# Swapping residues in a minibinder against a CdiI immunity protein

The target was a CdiI immunity protein domain-containing protein from Mycobacteriaceae.

Target sequence: MTRADDFDNTSWKLRQFFGAYFHEDWSLDANDTEEVVEQYLAENRVSPEQAAKLAARIDQIIATHPESELKRVLFDTWGSYYAATAPETYATWLAEIAARFRQVT

Starting binder: SKDYEITPLSFGGGKIEAIRVELKSERKANALVARLRNRFPGRVDVRPYPYYDSIRIIIMLPSPDIAEEVIEAIKEVLDQ

Predicted starting complex, target first:
Amino acid sequence: MTRADDFDNTSWKLRQFFGAYFHEDWSLDANDTEEVVEQYLAENRVSPEQAAKLAARIDQIIATHPESELKRVLFDTWGSYYAATAPETYATWLAEIAARFRQVT
Amino acid sequence: SKDYEITPLSFGGGKIEAIRVELKSERKANALVARLRNRFPGRVDVRPYPYYDSIRIIIMLPSPDIAEEVIEAIKEVLDQ
Repeated sequence: MTRADDFDNTSWKLRQFFGAYFHEDWSLDANDTEEVVEQYLAENRVSPEQAAKLAARIDQIIATHPESELKRVLFDTWGSYYAATAPETYATWLAEIAARFRQVT
Repeated sequence: SKDYEITPLSFGGGKIEAIRVELKSERKANALVARLRNRFPGRVDVRPYPYYDSIRIIIMLPSPDIAEEVIEAIKEVLDQ
């Protein structure tokens, strides 16, 4: 499958978010998801419009995969090393991030 | 080579989608970050972070096609 290297700027930006901010050592660099998300928003000066697009893309990830696939998809496609531990699910983790992105003003 | 480590990352997909560099010299790490941002403007995302007594740099690639070019650029900076 051709990579989305030519037209899906939102997917590239989302991959930058997951890969560069939930990298393999993310927990040495931040204390929790909220801190990671705030670092990303500040360092990239994310606009409300772009944040809403990222949130919508996250919703699509949740909508197109059962919970049992999300760990693999988040790693294989998005480069995320985050490990959700019960009672947190990957879906609730993603929904939290999307909710925060929708609050960007 | 002996003062740094370059690790290609494929995230289970079989294609190189990011590169991690580890080194101890803050001066060389800063130089590398600046050089990659200047050499590949808007084409890579370069983020340094602390890792114990070292510095790691994650370099996100928009496509595996440029991985070799980026790796060679890293070596040019760090082999000096």

Every structure and binding outcome here was predicted by computer rather than measured.

## Round 1: Phe11Pro

Phe11Pro, in a binder loop, gave a poorer predicted binder than the starting design. Phenylalanine had rested against target Phe75, Asp76, Gly79 and Tyr81, whereas proline reached only Phe75 and Gly79, probably burying less surface. The starting design remained the parent, the best design so far.

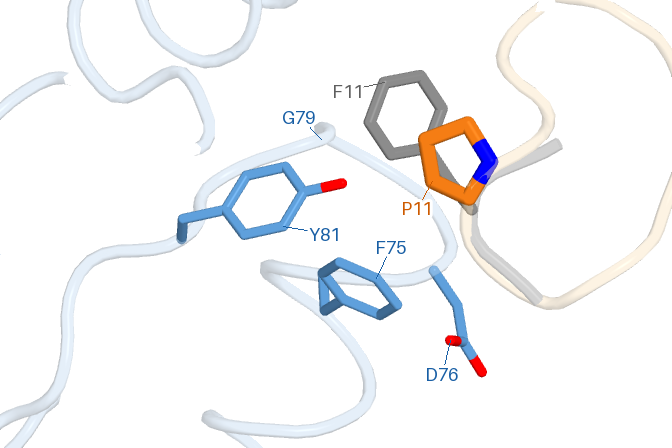
Phe11Pro beside target Phe75, Asp76, Gly79 and Tyr81, with the old side chain gray, the new one orange and target residues blue. Each close-up shows one of several predicted models, with close polar atoms joined by dashes; the description keeps to bonds found in a majority of the models.

## Round 2: Met60Phe and Pro62Met

Together, Met60Phe in strand 4 and Pro62Met in the following loop scored far below the parent. Met60 had covered target Trp12, Arg15, Gly19 and Ala20, and Pro62 had leaned on Trp12. The variant could not be placed reliably. Crowding was plausible, but neither swap could be blamed individually.

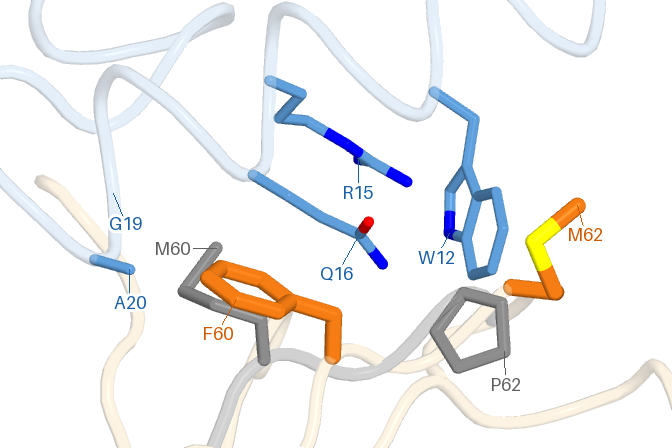
Met60Phe and Pro62Met with target Trp12, Arg15, Gln16, Gly19 and Ala20.

## Round 3: Arg20Asn and Leu61Gln

Arg20Asn in strand 2, paired with Leu61Gln in strand 4, was predicted to impair binding severely. Arginine had formed a salt bridge with target Glu24, and the leucine backbone had hydrogen-bonded to target Arg15. No dependable binding arrangement emerged. Neutral asparagine could not replace the charge pair, although either swap might have been responsible.

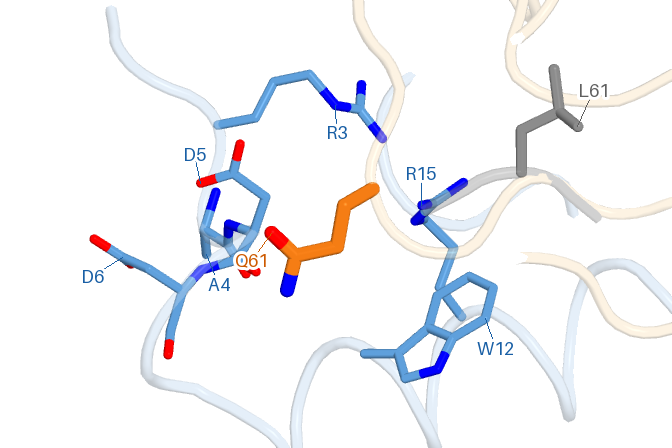
Leu61Gln, overlaid on the parent's pose, near target Arg3, Trp12 and Arg15.

## Round 4: Met60Leu

With Met60Leu alone, predicted affinity was far lower. Methionine's fit against target Trp12, Arg15, Gly19 and Ala20 gave way to an uncertain placement of the binder. Since leucine is also hydrophobic, shape probably mattered: a flexible, unbranched chain may lie more closely over the small glycine and alanine of this helix.

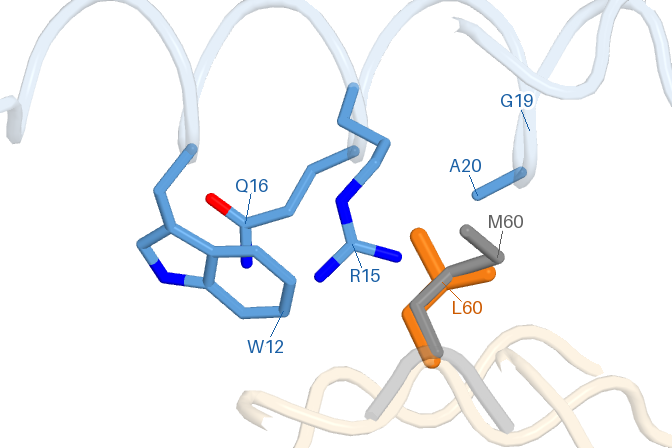
Met60Leu, overlaid on the parent's pose, beside target Trp12, Arg15, Gly19 and Ala20.

## Round 5: Pro64Tyr

Pro64Tyr, in the binder's second helix, made a much poorer predicted binder. Proline had only grazed target Arg3, and tyrosine only grazed target Arg15. These faint contacts did not explain the drop, though proline's rigidity may have supported the local backbone.

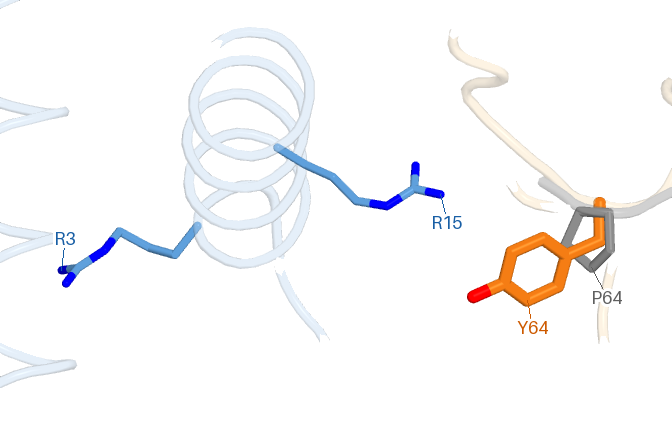
Pro64Tyr with target Arg3 and Arg15.

## Round 6: Ile58Val and Leu61Phe

The strand 4 swaps Ile58Val and Leu61Phe scored far below the parent. Valine kept isoleucine's contact with target Ala20, but position 61 lost its backbone hydrogen bond to target Arg15 and merely brushed that residue and Trp12. Binder Arg56 also lost its salt bridge to target Glu24. These polar losses may have contributed.

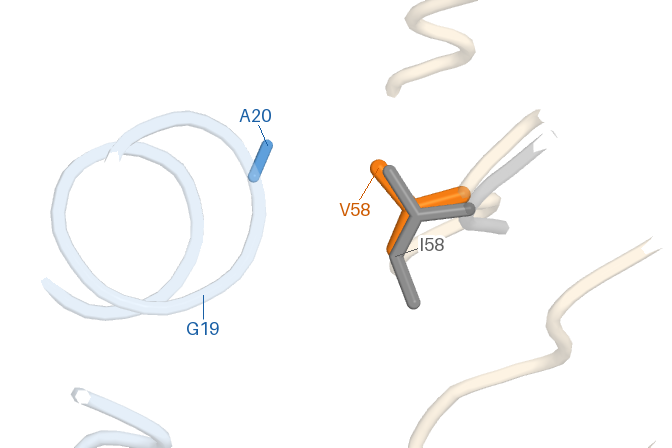
Ile58Val beside target Gly19 and Ala20.

## Round 7: Phe11Gln and Ser63Arg

Predicted affinity was much lower after the loop swaps Phe11Gln and Ser63Arg. Glutamine retained target Gly79 and Tyr81 but let go of Phe75 and Asp76, while neither residue at position 63 engaged the target consistently. Binder Met60 gained target Gln16, which apparently did not compensate, and binder Leu61 lost its backbone bond to target Arg15.

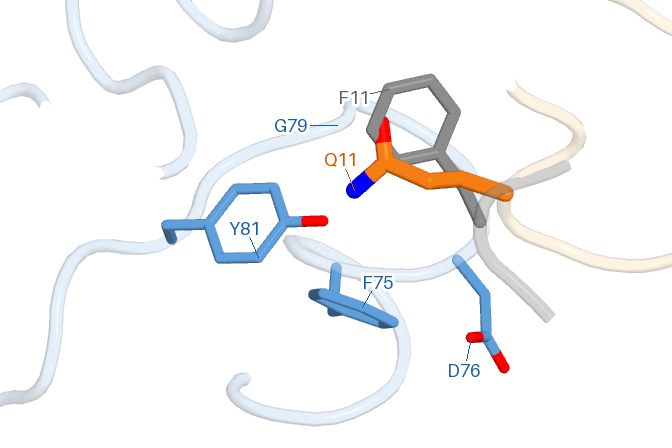
Phe11Gln with target Phe75, Asp76, Gly79 and Tyr81.

## Round 8: Leu9Tyr

In strand 1, Leu9Tyr was predicted to impair binding greatly. Leucine had scarcely reached target Glu24, whereas tyrosine hydrogen-bonded to it. However, the binder shifted, and its Arg56 lost the salt bridge to that same glutamate. The new bond seemingly cost more than it returned.

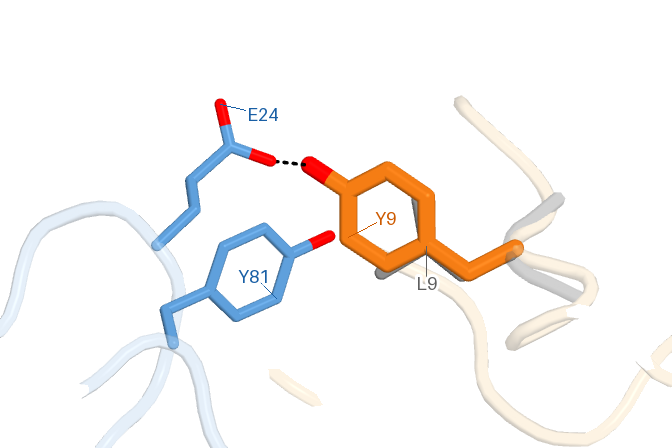
Leu9Tyr near target Glu24 and Tyr81.

## Round 9: Phe11Pro and Pro62Arg

Combining Phe11Pro with Pro62Arg produced a better predicted binder, which became the parent. Arginine preserved position 62's contact with target Trp12, adding a hydrogen bond to target Asn9 and a backbone bond to target Arg15. Pro11 kept only target Phe75 and Asp76. Binder Glu17 lost its salt bridge to Arg15, and binder Met60 lost target Arg15 and Ala20.

Because Phe11Pro alone had scored below the same parent, the gain pointed to Arg62, whose long side chain can lie against an aromatic ring while offering a polar tip.

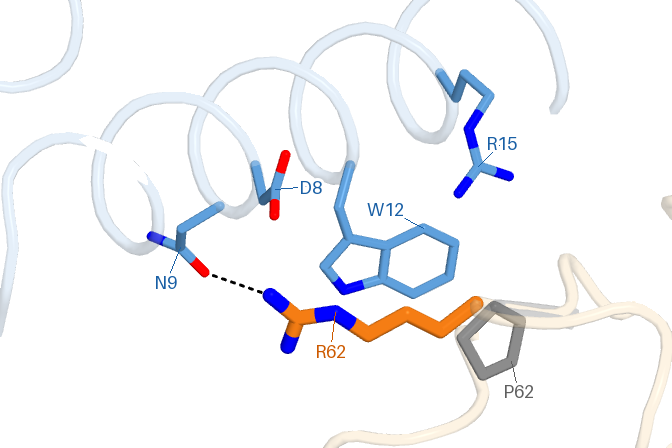
Pro62Arg with target Asp8, Asn9, Trp12 and Arg15.

## Round 10: Arg20Tyr

Arg20Tyr scored below the new parent. Strand 2 exchanged its salt bridge to target Glu24 for packing against target His23 and Glu24 and a hydrogen bond to the glutamate's backbone. Binder Glu17 and Met60 also regained target Arg15. Positive charge beside this acidic loop appeared to be worth more than the added contacts.

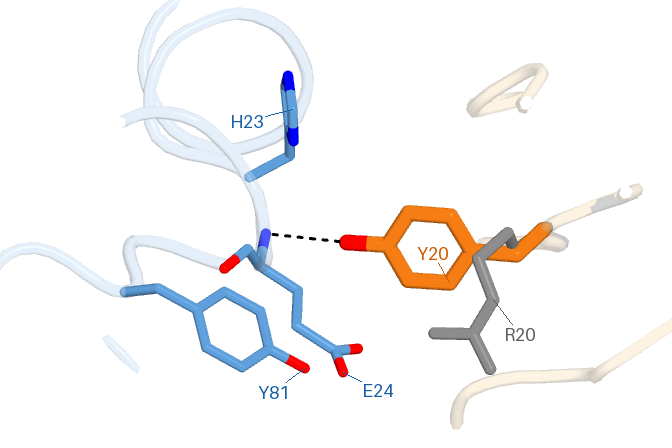
Arg20Tyr beside target His23, Glu24 and Tyr81.

## Round 11: Ile58Met

Ile58Met was predicted to improve binding and was carried forward. From strand 4, isoleucine had contacted target Ala20, and methionine held that contact while extending to target His23. Its longer, more flexible chain probably helped it span the target's helix and adjoining loop.

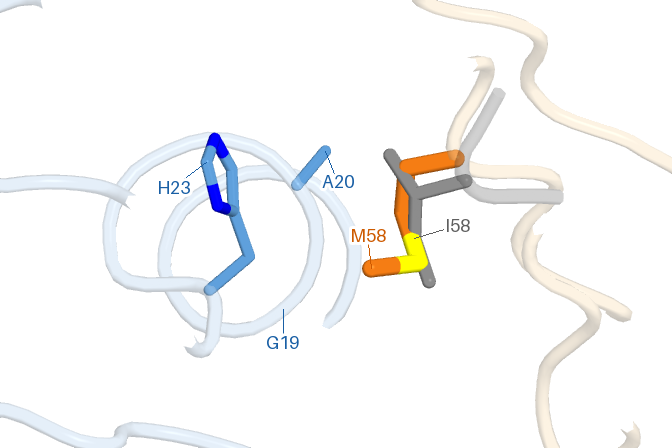
Ile58Met with target Gly19, Ala20 and His23.

## Round 12: Pro11Trp and Met58Asn

Pro11Trp with Met58Asn yielded a far poorer predicted binder, which docked differently. Position 11 left target Phe75 for Arg57, Thr77 and Trp78, with a backbone bond to target Gln60. Position 58 traded target Ala20 and His23 for a hydrogen bond to Arg15. Added loop bulk, lost hydrophobic contact or both may have driven the move.

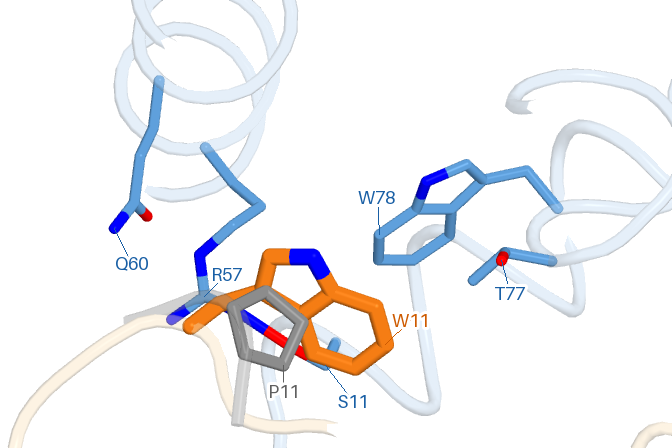
Pro11Trp, with the old binder overlaid on the new pose, near target Arg57, Gln60, Thr77 and Trp78.

## Round 13: Asp45Phe

Predicted affinity was higher with Asp45Phe in strand 3, and this variant became the parent. Aspartate had contacted target Trp12 and Gln16, hydrogen-bonding to the latter. Phenylalanine gave up the bond but kept both neighbors and also reached target Ala20, Tyr21 and Asn44. The ring likely covered a partly hydrophobic patch that suited a short, charged residue less well.

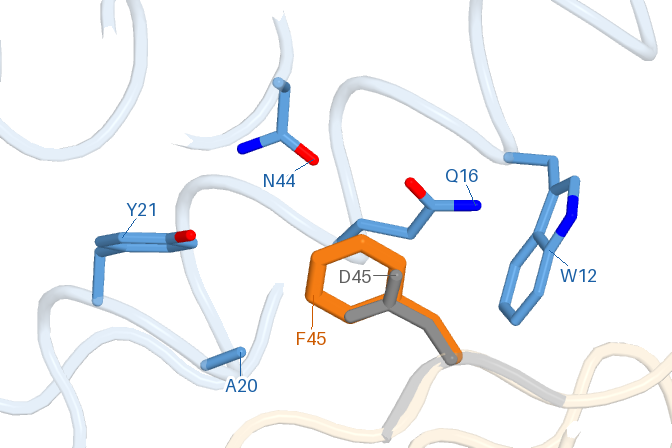
Asp45Phe among target Trp12, Gln16, Ala20, Tyr21 and Asn44.

## Round 14: Glu17His and Arg43Leu

Glu17His in strand 2 and Arg43Leu in a loop together scored far below the parent. Glu17's salt bridge to target Arg15, present again in this parent, dwindled to a glancing contact with histidine. Position 43 stayed at the fringe of target Trp12, and binder Arg62 lost its backbone bond to Arg15. A looser hold on that target arginine was a plausible cause.

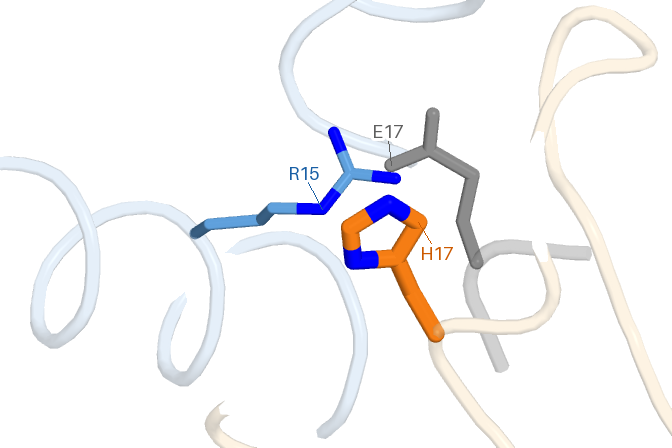
Glu17His beside target Arg15.

## Round 15: Arg43Val and Phe45Tyr

The pair Arg43Val and Phe45Tyr was predicted to impair binding. Tyrosine retained phenylalanine's neighbors and added hydrogen bonds to target Tyr21 and Asn44, while valine, like arginine, only skimmed target Trp12. Binder Arg62 again lost its backbone bond to target Arg15. Both variants replacing binder Arg43 shared this loss, suggesting an indirect role for it, although neither isolated it.

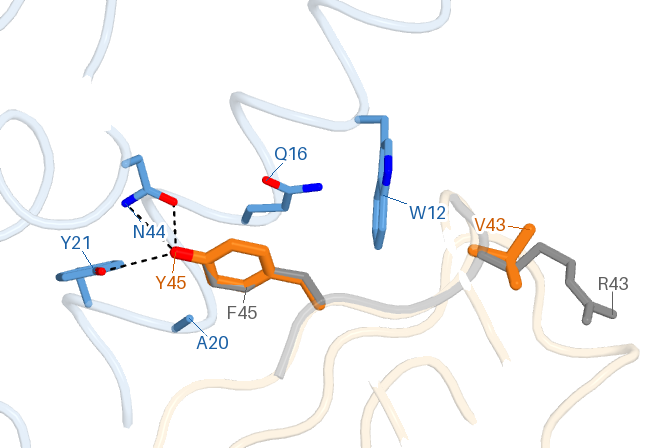
Phe45Tyr and Arg43Val with target Trp12, Gln16, Ala20, Tyr21 and Asn44.

## Round 16: Pro11Phe and Arg47Val

Pro11Phe and Arg47Val left predicted affinity about unchanged, so the parent was kept. Phenylalanine added target Gly79 and Tyr81 to proline's contact with Phe75. In strand 3, valine stayed against target Ala20 and Tyr21 but lacked arginine's salt bridges to target Asp29 and Glu43 and its hydrogen bonds to target Gln39 and the Ala20 backbone. A gain and a loss may have canceled.

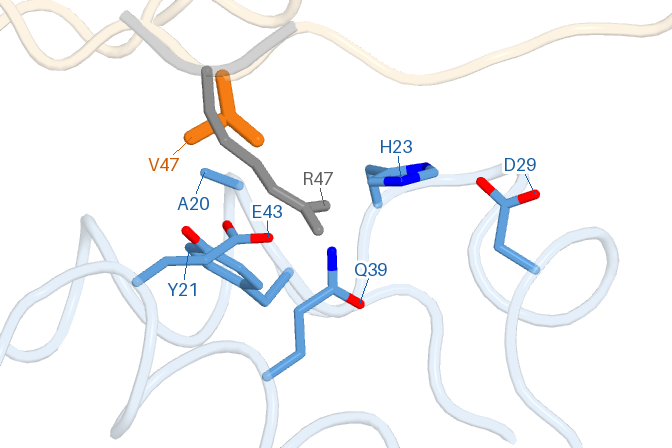
Arg47Val near target Ala20, Tyr21, Asp29, Gln39 and Glu43.

## The final design: Phe11Pro, Asp45Phe, Ile58Met and Pro62Arg

The best design, reached in round 13, scored far above the start and had a confidently predicted interface.

Final binder: SKDYEITPLSPGGGKIEAIRVELKSERKANALVARLRNRFPGRVFVRPYPYYDSIRIMIMLRSPDIAEEVIEAIKEVLDQ

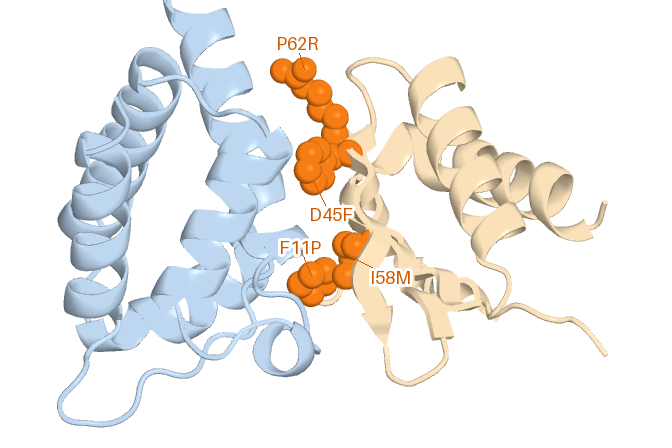
The final complex, with the target pale blue, the binder pale orange and side chains that differ from the start as orange spheres.

## What this target wants

The predictions favored well-shaped hydrophobic cover along the target surface from Trp12 to His23: phenylalanine at binder position 45 and flexible methionines at 58 and 60. Around these, they favored arginine at 62, beside target Asn9 and Trp12, and at 20, opposite target Glu24.

The best design also held target Arg15 through binder Glu17 and backbone bonds at 61 and 62. Binder Tyr49, Tyr51, Tyr52 and Arg56 covered target His23, Asp25 and Leu28 but were never varied. Binder Arg47 could be replaced when Phe11 returned, and Pro11 was probably a passenger.

The predictions disfavored leucine at binder position 60 and tyrosine at 9, 20 or 64, along with paired swaps that lost a backbone bond to target Arg15. Overall, they favored extending the existing fit over adding hydrogen bonds at the expense of established salt bridges or backbone bonds.